Designing a minibinder for ATP synthase subunit delta

The target is ATP synthase subunit delta from the PVC group.

Target sequence: MSANQLAERYGRALWLLAEQQAQPHNCVEELKGLAALIERTPELRDCLDNPTIPVNAKQAVLDKIAAPWLQPLTRNFVSLLLRNRRAALLAKIAQVLEAKRDAAEGLLKVQVASALPMAAAEETDLQRRLSRWLNKKVQLQVTQMPELLVGIIIRVGDHLIDGSGRGQIARLREVLST

Starting binder: MLSKKEKKILKLMKSFEKDLQAMYKEYEEFIEKNKLSKKEIKIYAKFFRKELFKKLDLYAEKAQ

The predicted pose of the binder on its target:
Amino acid sequence: MSANQLAERYGRALWLLAEQQAQPHNCVEELKGLAALIERTPELRDCLDNPTIPVNAKQAVLDKIAAPWLQPLTRNFVSLLLRNRRAALLAKIAQVLEAKRDAAEGLLKVQVASALPMAAAEETDLQRRLSRWLNKKVQLQVTQMPELLVGIIIRVGDHLIDGSGRGQIARLREVLST
Amino acid sequence: MLSKKEKKILKLMKSFEKDLQAMYKEYEEFIEKNKLSKKEIKIYAKFFRKELFKKLDLYAEKAQ
Repeated sequence: MSANQLAERYGRALWLLAEQQAQPHNCVEELKGLAALIERTPELRDCLDNPTIPVNAKQAVLDKIAAPWLQPLTRNFVSLLLRNRRAALLAKIAQVLEAKRDAAEGLLKVQVASALPMAAAEETDLQRRLSRWLNKKVQLQVTQMPELLVGIIIRVGDHLIDGSGRGQIARLREVLST
Repeated sequence: MLSKKEKKILKLMKSFEKDLQAMYKEYEEFIEKNKLSKKEIKIYAKFFRKELFKKLDLYAEKAQ
């Protein structure tokens, strides 16, 4: 079972438990917060990933750092991950939980890469038009990529709308370099 | 599994992508043929964006 498949399994199980206890929002935010802390703290990440460090020592570190702001469900889930030596999956599991919360709220995150800067009014217009098409609330994440010339790339989940020359140019370069 | 509505939206995404790629090719060819300056390309990119928004409206209606 791949790491992504395993993270999906853990995330689904935690999401169902959080819904049953009527605290899915708290659980999502707490796990995201812990994942962000680990990401920005290399010493903590190295500790959790080090197989020579006993699980109870890892638990003690996390209890000291995170216990003040973790609800029991989230804390118990993290303890389960430590006991199963799956702490490295925590960031992926947090992403799975966030996706499930967004789906439950009807929120769809859409990534947009654009050649020119997009003014706030233009982002609002694009968001409104995409929301109408996709029949979901859309949250845009817009980045500028000047190399697109005039084009735009829109990512909706696993689906990509490539309205640029980059895809065709990259394919041509791949063919020429073989 | 995908619902009937979701399958329709995905099919329209592929059509929209083809429309944008055709539109991009026309703009790119015009820019290259006429050797437009950086400032002129910015003006042209605004027209491309307006056309993209029109296409979004059309595809939103098709998805209804």

All structures here are computed, and every binding outcome is a prediction drawn from a modeled interface, not a measurement.

1. What does Asp57Arg do in the binder's second helix, where the aspartate forms salt bridges with target Arg129 and Arg132? Prediction: computed binding goes down, so the starting design remains the baseline. The arginine lies against target Arg129, and trading attraction for repulsion is the likely cost.

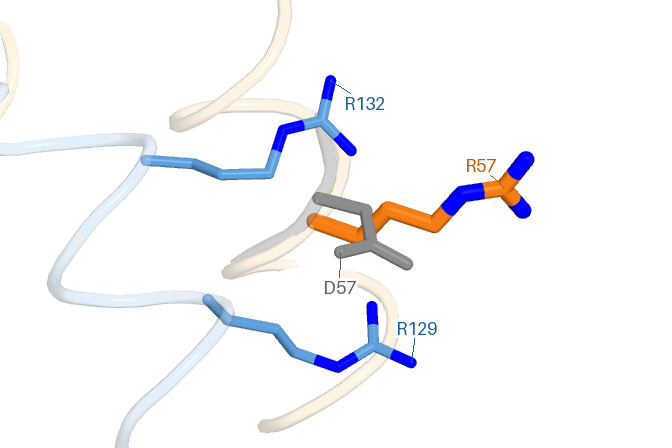
Asp57Arg beside target Arg129 and Arg132, with the old side chain gray, the new one orange and target residues blue. These views use one predicted model apiece and draw its polar contacts as dashes; some don't hold up in repeat predictions, and the text doesn't count them.

2. Do Met1Ser, at the binder's tip, and Lys5Arg, in its first helix, matter when neither original residue steadily touches the target? Prediction: the mutant ranks higher and becomes the baseline. Ser1 stays free, while Arg5 reaches target Asn135. Arginine's broad end group may extend the interface, though neither substitution is tested alone.

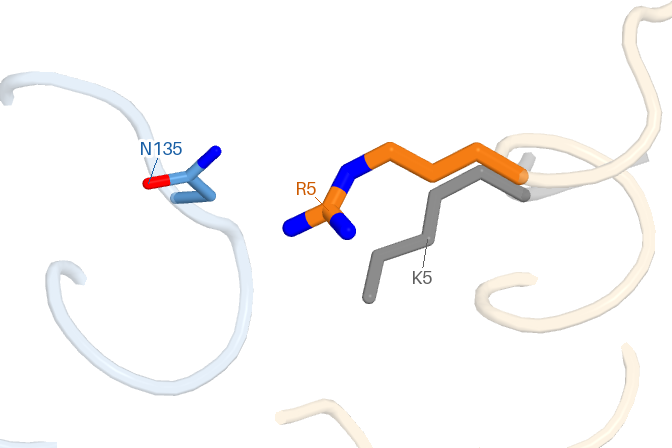
Lys5Arg and target Asn135.

3. How do Leu10Phe and Lys42Phe fare, given that Leu10 in the first helix rests on target His159 and Lys42 in the second on target Leu116? Prediction: the pair is damaging, and the baseline stands. Both rings keep these partners, but binder Phe48 loses target Val150 while other contacts form. The added bulk may disturb the fit.

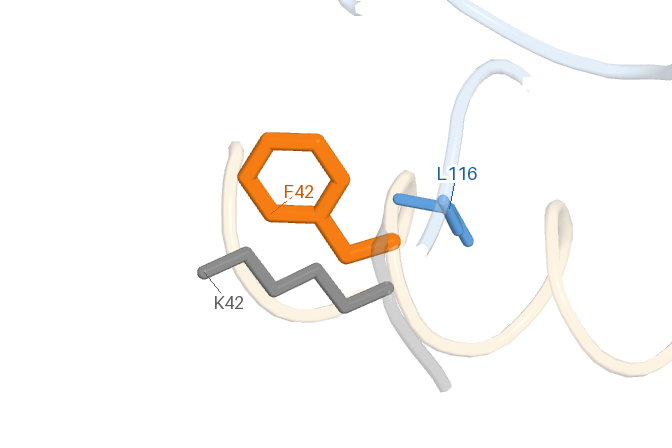
Lys42Phe and target Leu116.

4. What follows from Leu20Asn and Tyr59Glu, which replace a first-helix contact with target Gly163 and a second-helix contact with target Trp133? Prediction: affinity falls sharply, and the mutant is dropped. The model cannot place it reliably on the target. Polar groups probably make poor replacements for the leucine and the aromatic ring, but either could be responsible.

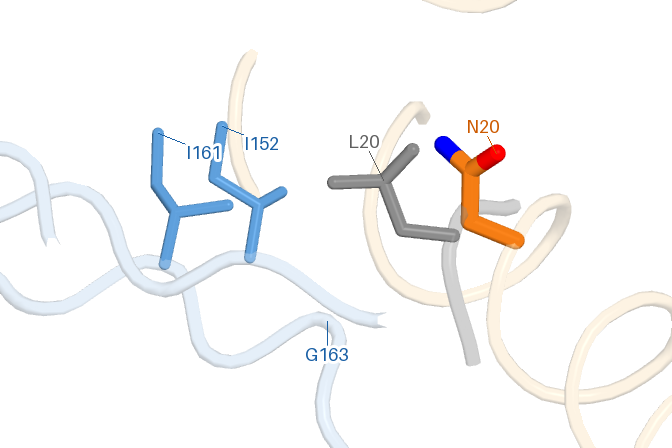
Leu20Asn laid onto the baseline's pose, near target Ile152, Ile161 and Gly163.

5. What about Met13Val with Tyr24Lys, both in the first helix? Met13 touches target Trp133, Val156, His159 and Ile161; Tyr24 covers target Val150, Gly151, Ser164 and Gly165 and hydrogen-bonds to the Ser164 backbone. Prediction: the mutant ranks lower and is set aside. Val13 keeps only target Trp133 and Ile161, and Lys24 meets Gly163 and Ser164. The binder shifts, and its Glu17 and Gln21 lose their hydrogen bonds to the target's Asp162 backbone. Valine's short reach may contribute.

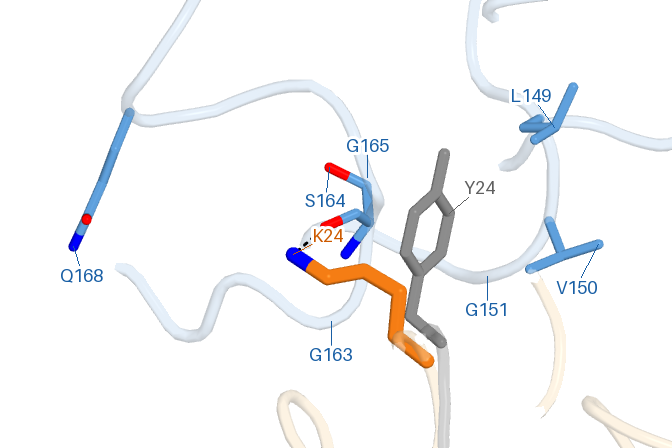
Tyr24Lys with target Val150, Gly151, Gly163, Ser164 and Gly165.

6. How does the binder respond to Phe16Tyr, Tyr59Arg and Glu61Arg? Phe16 in the first helix lies against target Trp133 and Ile161; in the second, Tyr59 touches target Trp133 and Glu61 grazes Arg132. Prediction: computed binding drops steeply, leaving the baseline unchanged. No dependable binding pose emerges. A hydroxyl in a nonpolar site, a lost ring and positive charge near target Arg132 are all plausible causes.

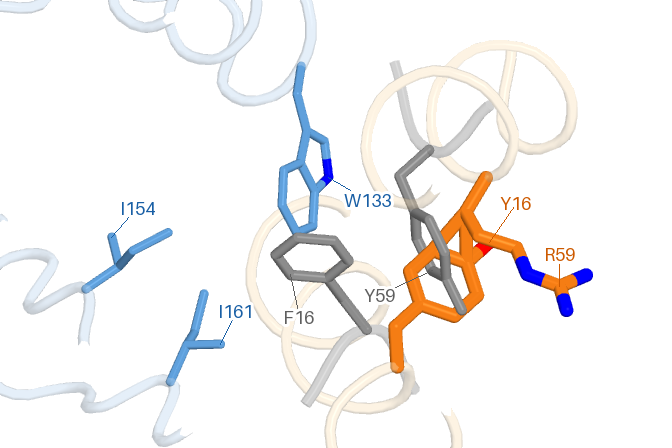
Phe16Tyr and Tyr59Arg laid onto the baseline's pose, with target Trp133, Ile154 and Ile161.

7. What does Tyr24Asn do by itself, replacing the first-helix ring that spans the target loops at Val150 and Ser164? Prediction: it strengthens binding and is carried forward. Asn24 touches target Gly163 and Ser164 and hydrogen-bonds to the Gly163 backbone, while binder Glu28 gains target Leu149. A compact amide seems to suit this exposed backbone better than a long or bulky side chain.

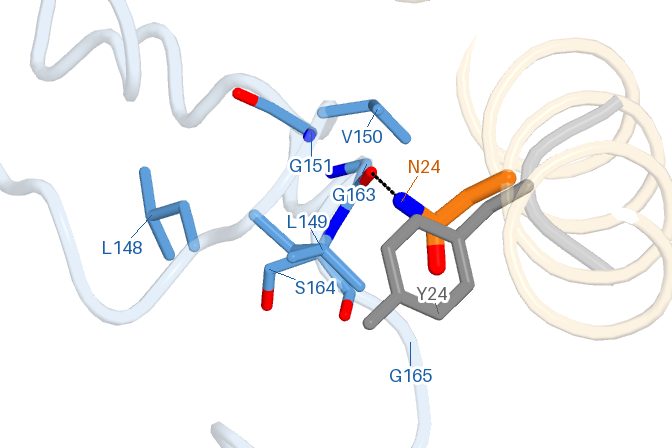
Tyr24Asn with target Val150, Gly151, Gly163 and Ser164.

8. What comes of Leu20Phe, Arg49Tyr and Phe53His? Leu20 in the first helix touches target Gly163. In the second, Arg49 pairs with target Glu122 and hydrogen-bonds to Ser114 and the backbone of Leu116 and Pro117, while Phe53 covers target Asp125, Leu126 and Arg129. Prediction: the mutant ranks far lower and is discarded. Phe20 adds target Ile152, but Tyr49 gives up the salt bridge and backbone bonds, and His53 retains only target Arg129. These losses probably outweigh the gain.

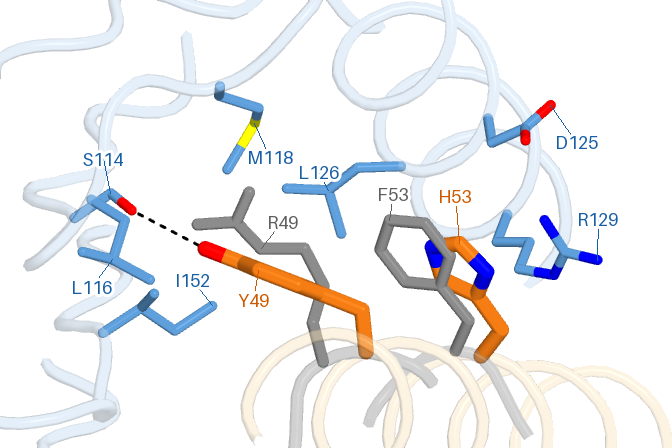
Arg49Tyr and Phe53His with target Ser114, Leu116, Met118, Asp125, Leu126 and Arg129.

9. How do Ala45Val and Leu56Met affect the second helix, where Ala45 meets target Leu116 and Val150, and Leu56 meets target Arg129 and Trp133? Prediction: affinity falls, so the baseline holds. Val45 keeps its partners and Met56 adds target Leu126 and Leu130, yet binder Asn24 and Arg49 lose hydrogen bonds to target Gly163 and Ser114, respectively. Larger or longer side chains may nudge the helices out of position.

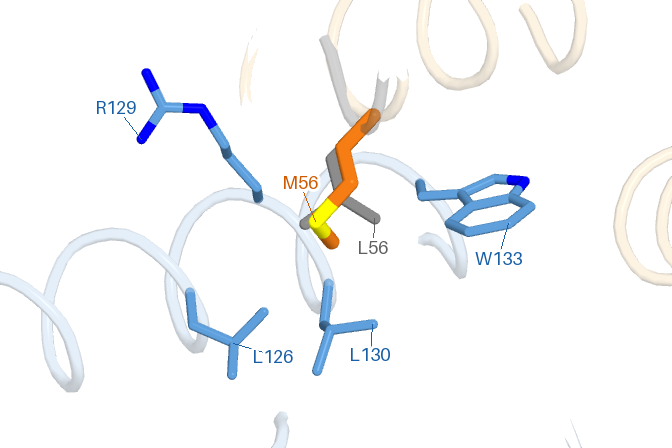
Leu56Met with target Leu126, Arg129, Leu130 and Trp133.

10. What is the effect of Asp57Asn, which neutralizes the second-helix residue paired with target Arg129? Prediction: it weakens binding and is not kept. Asn57 only brushes target Arg129 and Arg132, although hydrogen bonds appear elsewhere. Since the shape hardly changes, this result and Asp57Arg together point to negative charge as the useful feature.

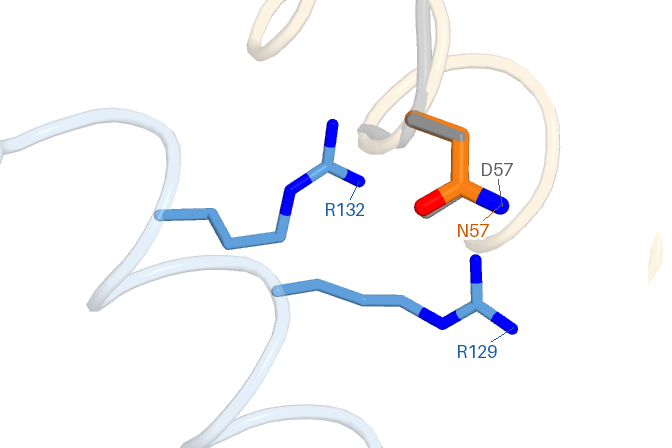
Asp57Asn with target Arg129 and Arg132.

11. What happens with Glu28Arg, Leu52Ser and Leu56Ala? Glu28 in the first helix touches target Leu149; in the second, Leu52 rests on target Ile152, and Leu56 on Arg129 and Trp133. Prediction: the combination is severely damaging, and the baseline stays. Arg28 sits near the like-charged target Arg166, while Ser52 and Ala56 scarcely reach target Ile152 and Trp133. Repulsion and a hollowed nonpolar core may both contribute.

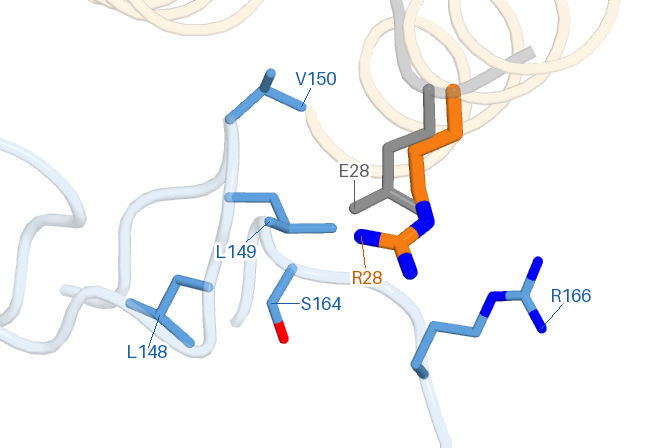
Glu28Arg with target Leu149, Val150 and Arg166.

12. How do Leu56Val and Glu61Asp fare in the second helix, where Leu56 contacts target Arg129 and Trp133, and Glu61 only skims target Arg132? Prediction: affinity rises, and this mutant is the new baseline. Val56 settles against target Arg129 and Leu130, and Asp61 forms a salt bridge with target Arg132. Binder Asn24 switches its hydrogen bond from target Gly163 to Gly151. A snugger fit, the new charge pair or both could explain the gain.

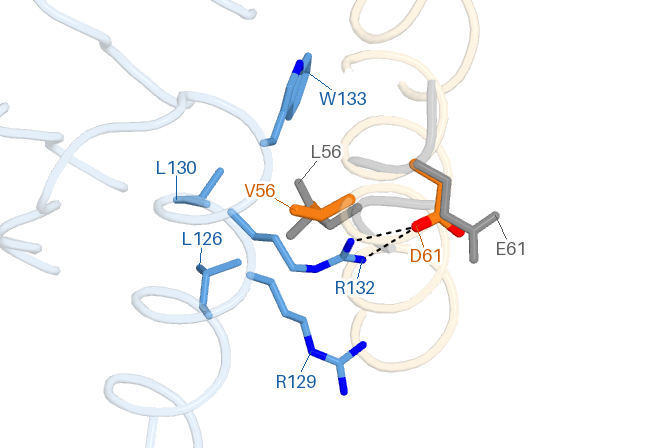
Leu56Val and Glu61Asp with target Arg129, Leu130, Arg132 and Trp133.

13. What do Phe53Trp and Val56Ile do in the second helix? Phe53 now touches target Met118, Glu122, Asp125, Leu126 and Arg129, and Val56 touches target Arg129 and Leu130. Prediction: computed binding goes down, and neither substitution is retained. Trp53 loses target Asp125 and a backbone hydrogen bond to Arg129, while Ile56 finds no new partner. The site may have little room to spare.

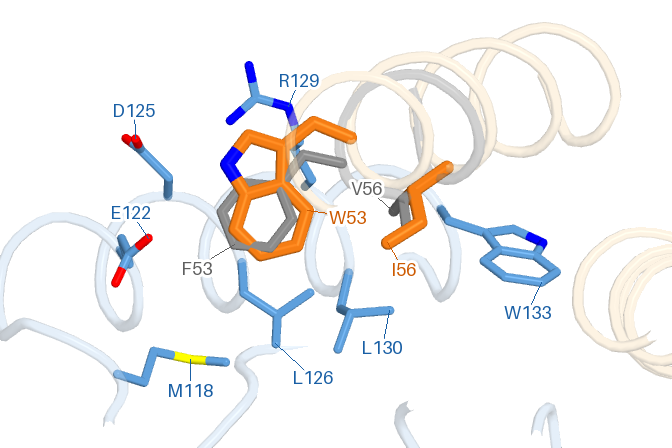
Phe53Trp and Val56Ile with target Met118, Glu122, Asp125, Leu126, Arg129 and Leu130.

14. What if Val56Ile, beside target Arg129 and Leu130, comes with Glu17Ala? Glu17 in the first helix touches target Ile161 and hydrogen-bonds to the Asp162 backbone. Prediction: the mutant ranks below the baseline and is dropped. Ile56 keeps the same neighbors, but Ala17 hardly reaches the target, and binder Gln21 also loses its bond to target Asp162. Loosening this polar anchor is a likely cost, though isoleucine may share the blame.

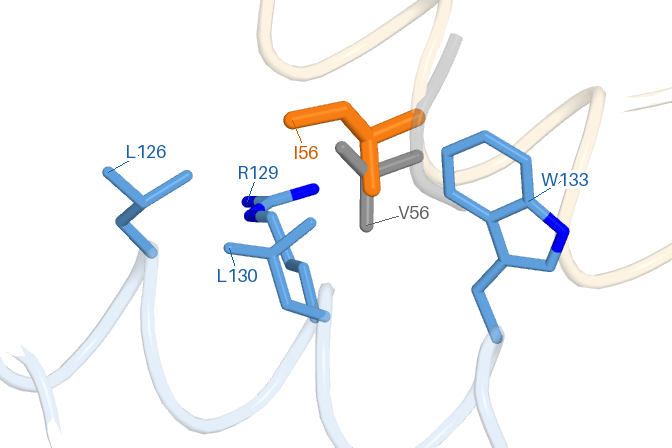
Val56Ile with target Leu126, Arg129, Leu130 and Trp133.

15. How does Phe53Trp fare alongside Lys62Leu? Both are in the second helix, with Phe53 nestled among target Met118, Glu122, Asp125, Leu126 and Arg129, and Lys62 making no lasting target contact. Prediction: the pair weakens binding, so the baseline is kept. Trp53 touches the same residues but lacks the backbone hydrogen bond to target Arg129, and Leu62 stays free. The contacts explain little, though both tryptophan mutants are consistent with a preference for the smaller ring.

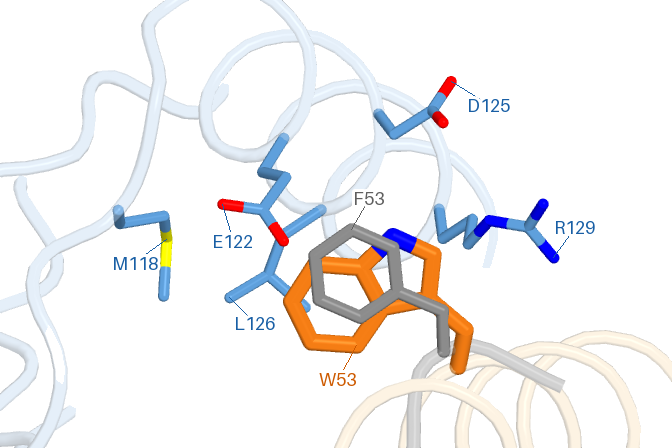
Phe53Trp with target Met118, Glu122, Asp125, Leu126 and Arg129.

16. What results from Leu12Tyr, Leu36Ala and Ala63Ser? Leu12 in the first helix lies on target Trp133, Leu36 in the connecting loop has no steady target partner, and Ala63 in the second helix grazes Trp133. Prediction: the set is advantageous and is carried forward. Tyr12 makes only light contact and Ala36 stays free, but Ser63 hydrogen-bonds to target Trp133, and binder Arg5 to target Asn135. These bonds may secure this end of the interface, though no substitution is isolated.

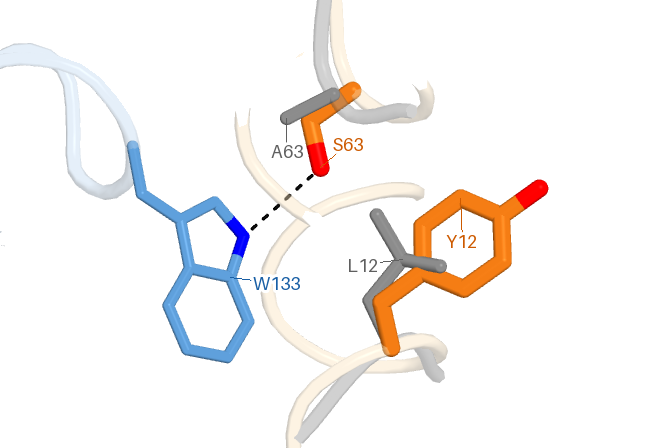
Leu12Tyr and Ala63Ser with target Trp133.

Mutant 16 is the best design overall, with a confidently modeled interface and much stronger predicted binding than the start. It carries Met1Ser, Lys5Arg, Leu12Tyr, Tyr24Asn, Leu36Ala, Leu56Val, Glu61Asp and Ala63Ser.

Final binder: SLSKREKKILKYMKSFEKDLQAMNKEYEEFIEKNKASKKEIKIYAKFFRKELFKKVDLYADKSQ

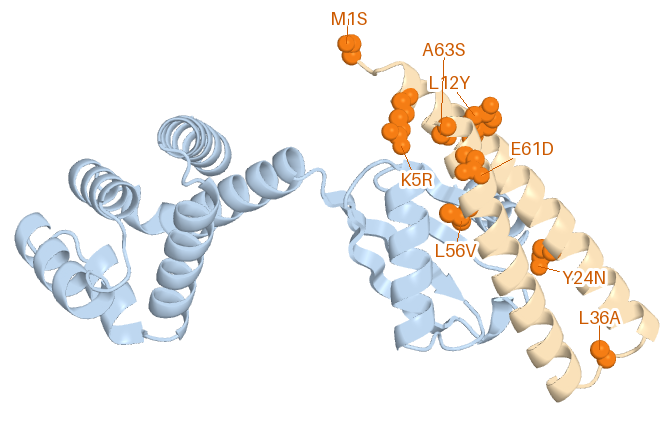
The final complex, with the target pale blue, the binder pale orange and side chains that differ from the start as orange spheres.

For this target, the predictions favor a nonpolar core of closely fitted side chains. Binder Met13, Phe16 and Tyr59 surround target Trp133; Leu20, Ala45, Phe48 and Leu52 cover the region of target Val150, Ile152 and Gly163; and Phe53 and Val56 meet the target helix bearing Arg129.

Around that core, they favor aspartates at binder positions 57 and 61 facing target Arg129 and Arg132, and Arg49 facing target Glu122. Binder Glu17, Gln21 and the compact Asn24 supply hydrogen bonds to the target's backbone, while Arg5 and Ser63 bond to target Asn135 and Trp133.

The predictions argue against removing or reversing the charge at binder position 57. Less certainly, because these substitutions come in combinations, they disfavor polar replacements in the core, positive charge at 28 or 61, a ring larger than phenylalanine at 53, and either alanine or side chains larger than valine at 56.